# Designing a minibinder for an Actinomycetota transcriptional repressor

The target is a transcriptional repressor from Actinomycetota, or possibly one domain of it.

Target sequence: MALEQKMSEELHLLASRRLRAAGMRYSKSRKAIVEVLAMAGRPLTLDEVLAFEADNDLAQSSVYRNATELVEAGVVKRLASGNDHNRFELDDSIIGHHHHFVCLICGNIEDFEVPEYFEKEILEIEADLAKKGFLVEGHTLDLQGRCHKCS

Starting binder: QVSEETRMKRFRIFRKVLRKLSRMGLPPKAMKKAFRLIMKAINTKDSKSFKKFLKKVVKKMEKEAKKLKKKKQ

Every structure here, and every verdict on whether a swap helps binding, is computed rather than measured.

## R19K and S22D

Q: How does the starting binder fare with R19K and S22D in its first helix?

A: It ranks worse, and the start remains the reference. Binder Arg19 lies against target Gly41 and forms a salt bridge with Asp111, while binder Ser22 grazes target Ala40 and Arg42. The new design has no reliable predicted placement, so its contacts cannot explain the drop.

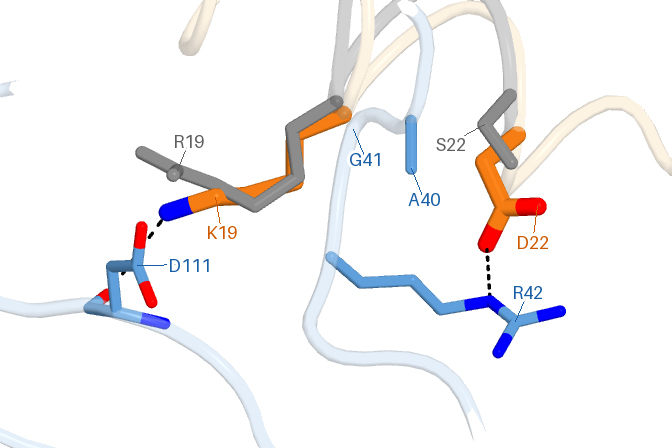
R19K and S22D near target Ala40, Gly41, Arg42 and Asp111, with old side chains gray, new ones orange and target residues blue. Here and below, any dashes link polar atoms that lie close in one sampled model; the text counts only contacts that most of the models share.

## L18I and M39I

Q: What happens with L18I in the first helix and M39I in the second?

A: The design ranks worse. In the reference, binder Leu18 rests on target Met39, and binder Met39 on target Met7. Isoleucine branches close to the backbone and may fit less well, but the modelled complex is too uncertain to tell.

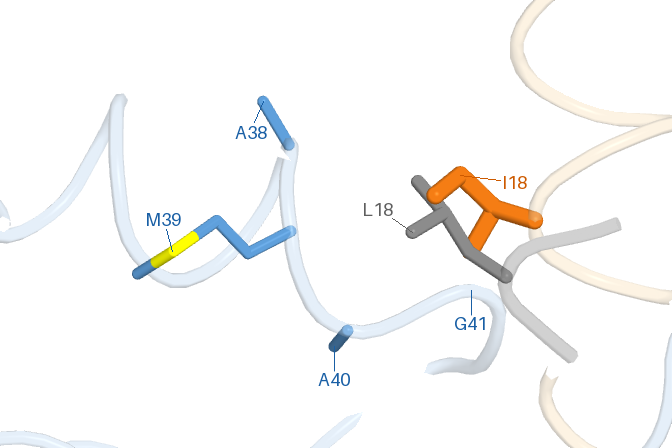
L18I near target Ala38, Met39, Ala40 and Gly41.

## K32L and K40I

Q: Suppose two second-helix lysines turn hydrophobic, through K32L and K40I?

A: A worse ranking follows, with no dependable binding arrangement. Binder Lys32 originally leans on target Met39, and binder Lys40 only brushes target Leu3 and Glu4. Either swap could be responsible.

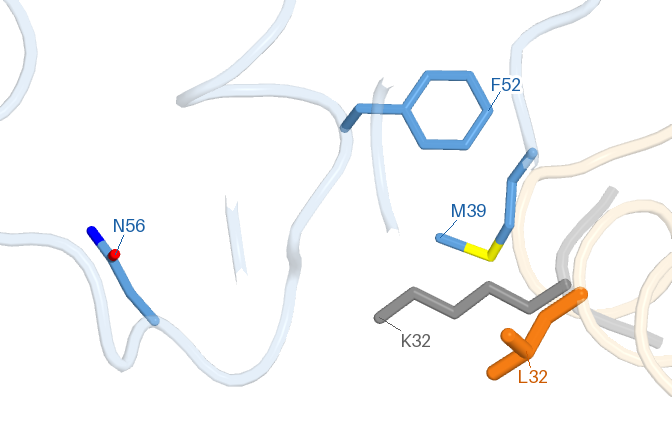
K32L near target Met39, Phe52 and Asn56.

## K40L

Q: What does K40L do alone?

A: It ranks about the same, so the reference stands. Binder Leu40 settles against target Leu3, which the lysine hardly reaches. Binder Asn43 gains a hydrogen bond to target Glu10, but binder Ile42 leaves target Met7, and these changes may cancel.

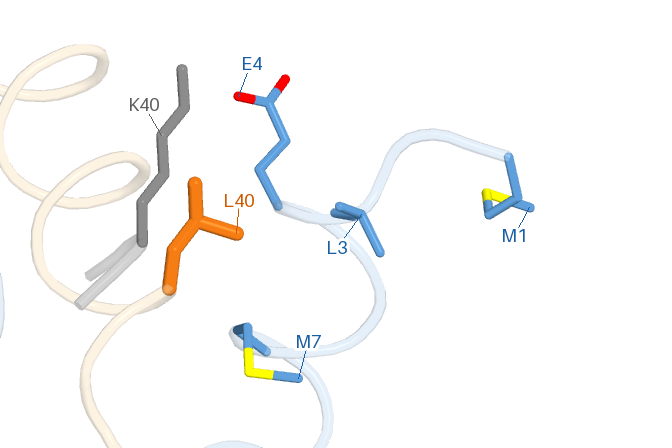
K40L near target Met1, Leu3, Glu4 and Met7.

## R19Q

Q: What if R19Q removes a positive charge from the first helix?

A: The ranking holds about level, and the swap is not kept. Binder Gln19 stays against target Gly41 and replaces the salt bridge to Asp111 with a hydrogen bond. A neutral polar partner apparently serves this aspartate too.

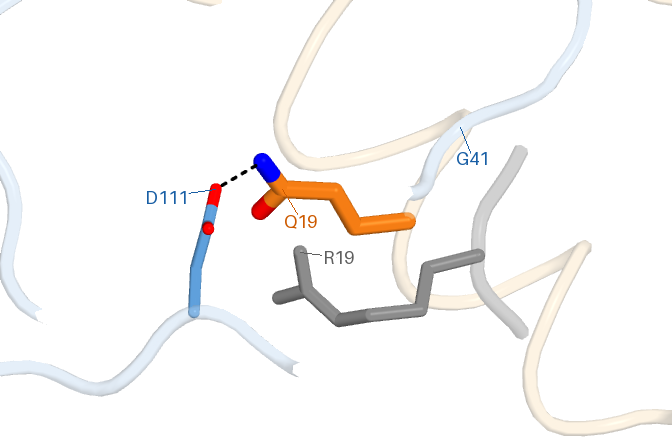
R19Q near target Gly41 and Asp111.

## R15W and R19Y

Q: How do the aromatic swaps R15W and R19Y compare?

A: They rank worse, with no trustworthy placement on the target. In the reference, binder Arg15 touches target Gly41, Arg42 and Ile95 and pairs with Glu89 and Asp111, the latter shared with binder Arg19. Two large rings may suit this charged patch poorly.

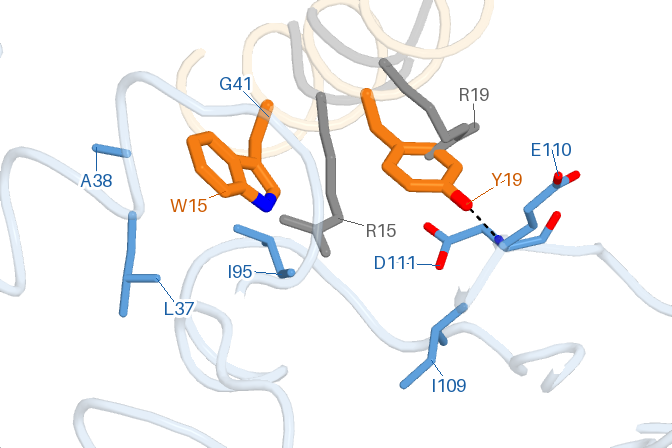
R15W and R19Y near target Leu37, Ala38, Gly41, Ile95 and Asp111.

## R12Q and K16R

Q: What comes of R12Q and K16R, a helical turn apart?

A: This design ranks far better and becomes the reference. Previously, binder Arg12 and Lys16 both form salt bridges with target Glu113. Now binder Arg16 pairs with that glutamate and lies along it, while Gln12 rests on target Ile95 and Gly96. Binder Phe11 also reaches target Leu90, and binder Arg23 bonds to the backbone of target Asp111. One well-seated cation may serve Glu113 better than two, though neither swap is tested alone.

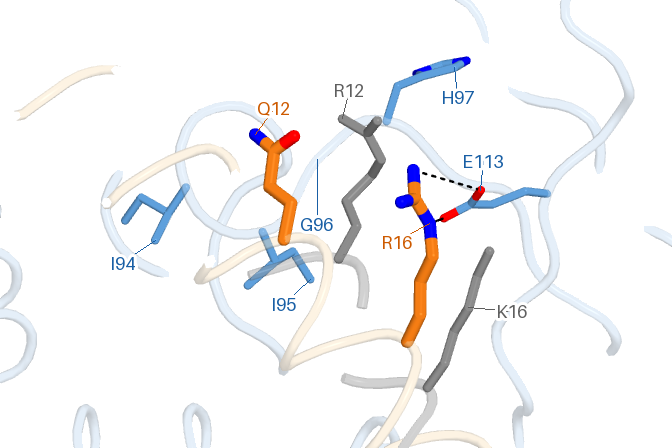
R12Q and K16R near target Ile94, Ile95, Gly96, His97 and Glu113.

## E4S and I42G

Q: What follows when E4S and I42G shrink a side chain in each helix?

A: The design ranks better, and both swaps carry forward. Binder Ser4 forms a hydrogen bond with target Glu10, where binder Glu4 barely makes contact and may be repelled. Binder Gly42 gives up most of isoleucine's contact with target Met7, but binder Arg7 and Phe14 now meet that methionine. Charge relief, extra room or both could account for the gain.

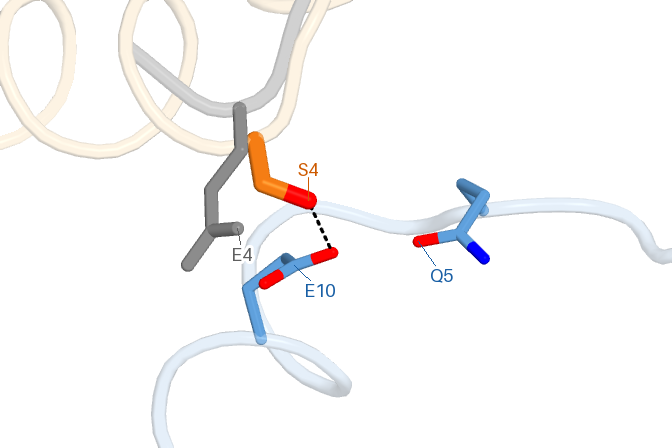
E4S near target Gln5 and Glu10.

## R15H

Q: Where does R15H leave the design?

A: It ranks better and takes over as the reference. Binder His15 keeps only the contact with target Ile95, giving up arginine's salt bridges to Glu89 and Asp111. Elsewhere, binder Met8 meets target Glu10, and binder Met39 meets target Glu4. The shorter side chain may let the helices seat more comfortably, and those bridges appear dispensable.

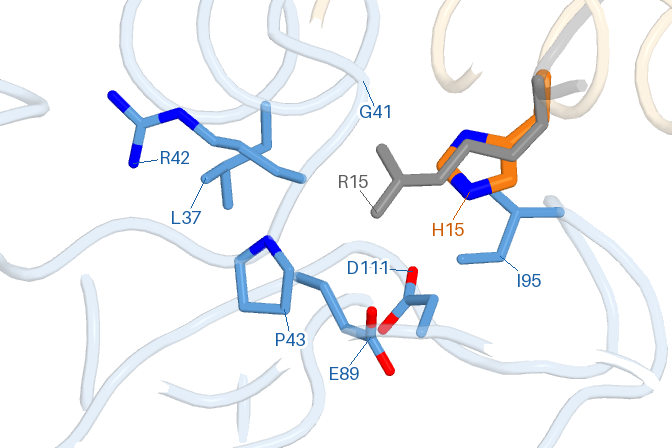
R15H near target Gly41, Arg42, Glu89, Ile95 and Asp111.

## S22G and I38V

Q: What is the effect of trimming both helices with S22G and I38V?

A: The pair ranks worse. In the reference, binder Ser22 now touches target Gly41 and hydrogen-bonds to the backbone of Ala40, a bond glycine has no hydroxyl to make. Binder position 38 has no consistent target contact before or after. The lost bond is a plausible cause, as is a less stable binder fold.

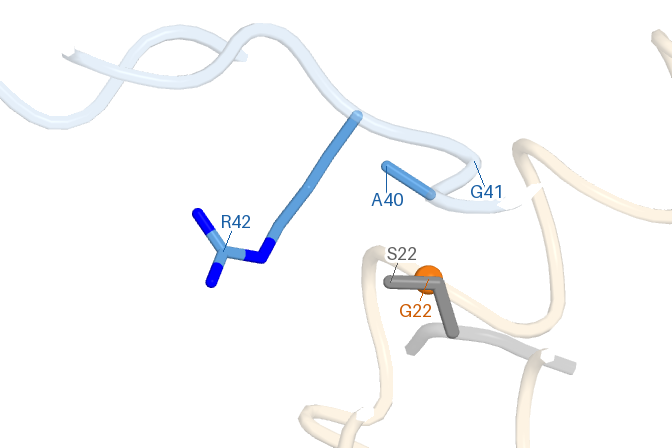
S22G near target Ala40, Gly41 and Arg42.

## M8L and R16E

Q: What about M8L together with the charge reversal R16E?

A: This one ranks worse. Binder Glu16 loses arginine's hold on target Glu113, as expected for like charges. Binder Leu8 gives up methionine's contact with target Glu10 and only skims Ser93 and Ile94. Repulsion is a likely contributor, but the swaps cannot be separated.

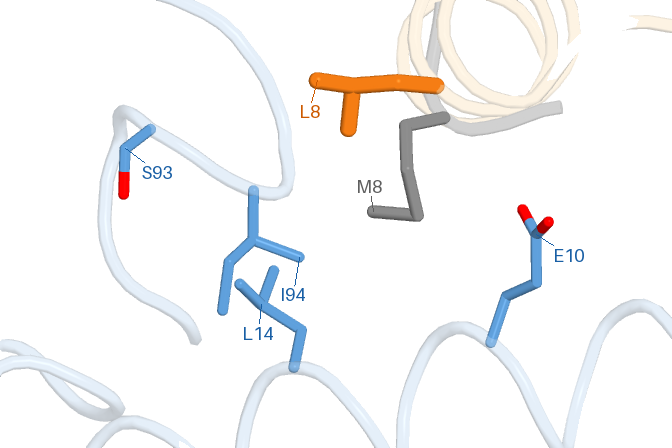
M8L near target Glu10, Leu14, Ser93 and Ile94.

## R23Q

Q: How does R23Q, farther along the first helix, compare?

A: The ranking is essentially unchanged, and the reference stays. Binder Arg23 hydrogen-bonds to the backbone of target Asp111, whereas Gln23 scarcely reaches Glu110 and Asp111. That bond seems to matter little.

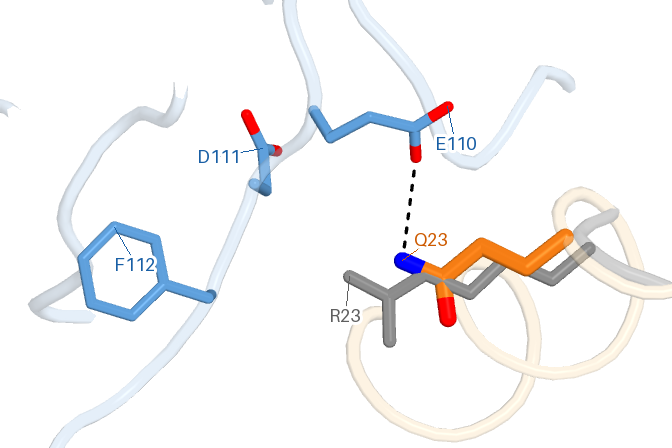
R23Q near target Glu110, Asp111 and Phe112.

## M39F and N43I

Q: What do M39F and N43I do in the second helix?

A: Together they rank far worse. Binder Phe39 touches target Glu4, Met7 and Ser8, just as methionine does. Binder Ile43 lies against target Leu3, Lys6 and Met7, but loses asparagine's hydrogen bond to the Leu3 backbone. That loss or the rigid ring may be costly, although the contacts hardly explain so large a fall.

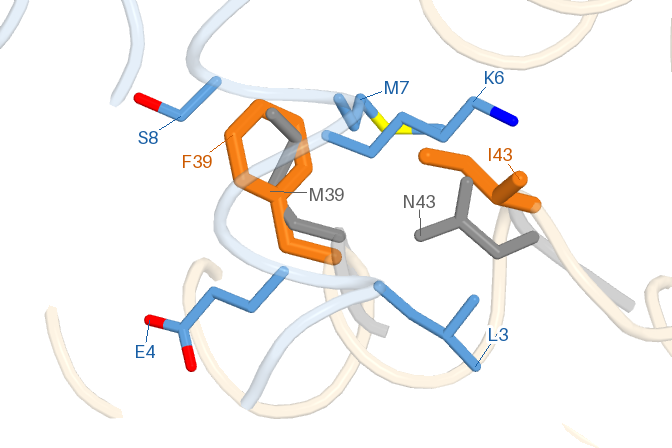
N43I and M39F near target Leu3, Glu4, Lys6, Met7 and Ser8.

## K32H and M39W

Q: Suppose the second helix takes K32H and M39W instead?

A: The result ranks far worse than the reference. At binder position 32, lysine's salt bridge to target Glu53 becomes a histidine hydrogen bond. Binder Trp39 trades target Glu4 for Lys6, bonding to its backbone. Meanwhile, binder Phe11 loses target Met7, and binder Asn43 loses its bond to target Leu3. The bulky ring may displace these neighbors, though the lost charge could also count.

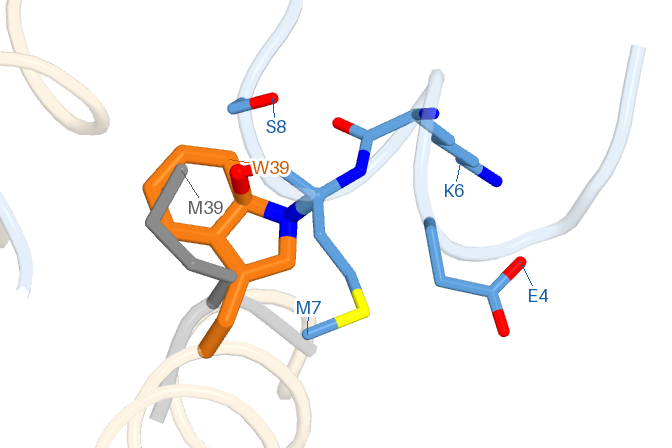
M39W near target Glu4, Lys6, Met7 and Ser8.

## K40L on the current reference

Q: How does K40L behave on this reference?

A: Again it ranks about the same and is left out. Binder Leu40 keeps lysine's contact with target Glu4 and adds Leu3. The extra hydrophobic contact brings no clear predicted benefit.

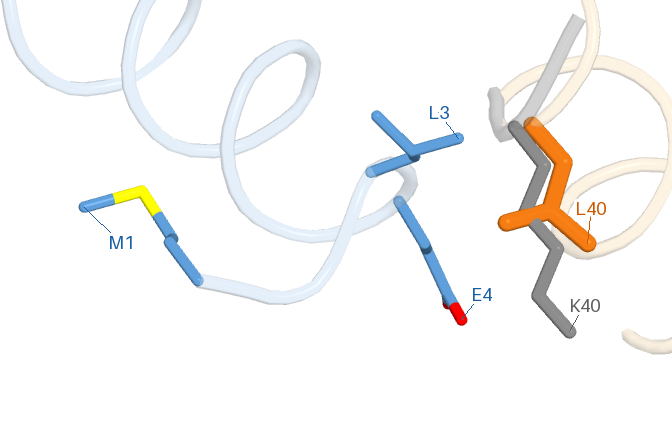
K40L near target Met1, Leu3 and Glu4.

## R23L and G42Y

Q: What happens with R23L in the first helix and G42Y in the second?

A: The design ranks far worse. Binder Leu23 loses arginine's bond to target Asp111 and finds no lasting partner. Binder Tyr42 reaches target Met7 and hydrogen-bonds to Glu10, but binder Arg7 and Met8 lose their respective contacts with those residues. Since R23Q gives up the same bond harmlessly, crowding by tyrosine is the likelier cause.

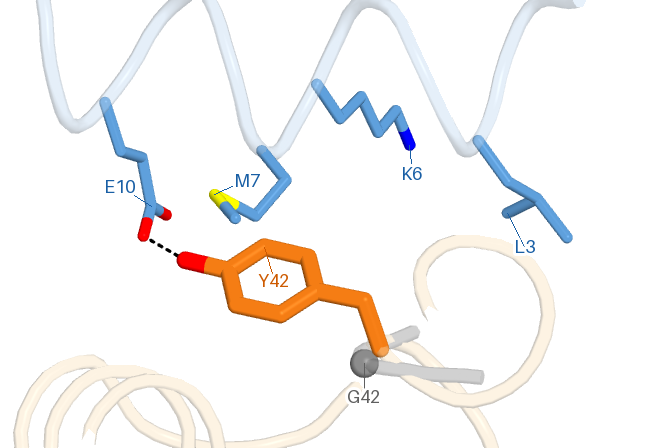
G42Y near target Leu3, Lys6, Met7 and Glu10.

## What this target wants

The best design carries E4S, R12Q, R15H, K16R and I42G. It ranks far better than the start, and its interface is predicted with confidence.

Its sequence: QVSSETRMKRFQIFHRVLRKLSRMGLPPKAMKKAFRLIMKAGNTKDSKSFKKFLKKVVKKMEKEAKKLKKKKQ

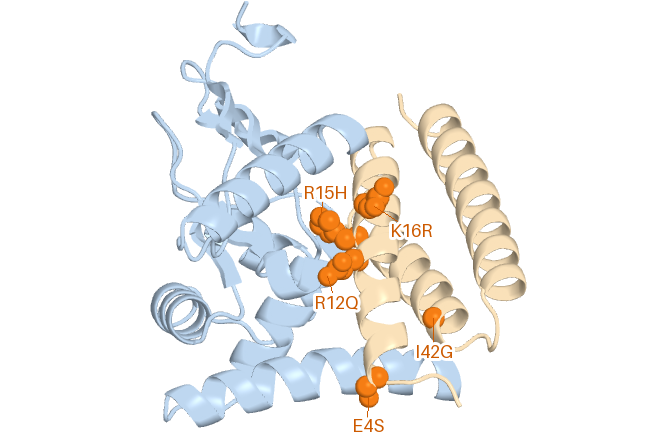
The whole final complex, with the target pale blue, the binder pale orange and side chains that differ from the start as orange spheres.

The predictions favor nonpolar coverage of the target's hydrophobic residues. Binder Phe11 meets target Met7, Leu11, Leu90 and Ile94, with binder Phe14 and Met39 also on Met7. Binder Phe35 covers target Ala38 and Met39, and binder Pro28 meets target Phe52. Of these binder positions, only 39 is varied.

Around them, the models favor polar side chains of modest size on the binder: Ser4 at target Glu10, Gln12 and His15 at target Ile95, and Ser22 and Asn43 at the target backbone. They also favor binder Arg16 opposite target Glu113, Lys32 opposite Glu53, and open space at binder position 42. Binder positions 19 and 23 tolerate glutamine, and 40 tolerates leucine.

The predictions argue against acids facing target Glu10 or Glu113, and against large aromatics at binder positions 15, 19, 39 and 42. These warnings come from paired swaps, so each remains an inference.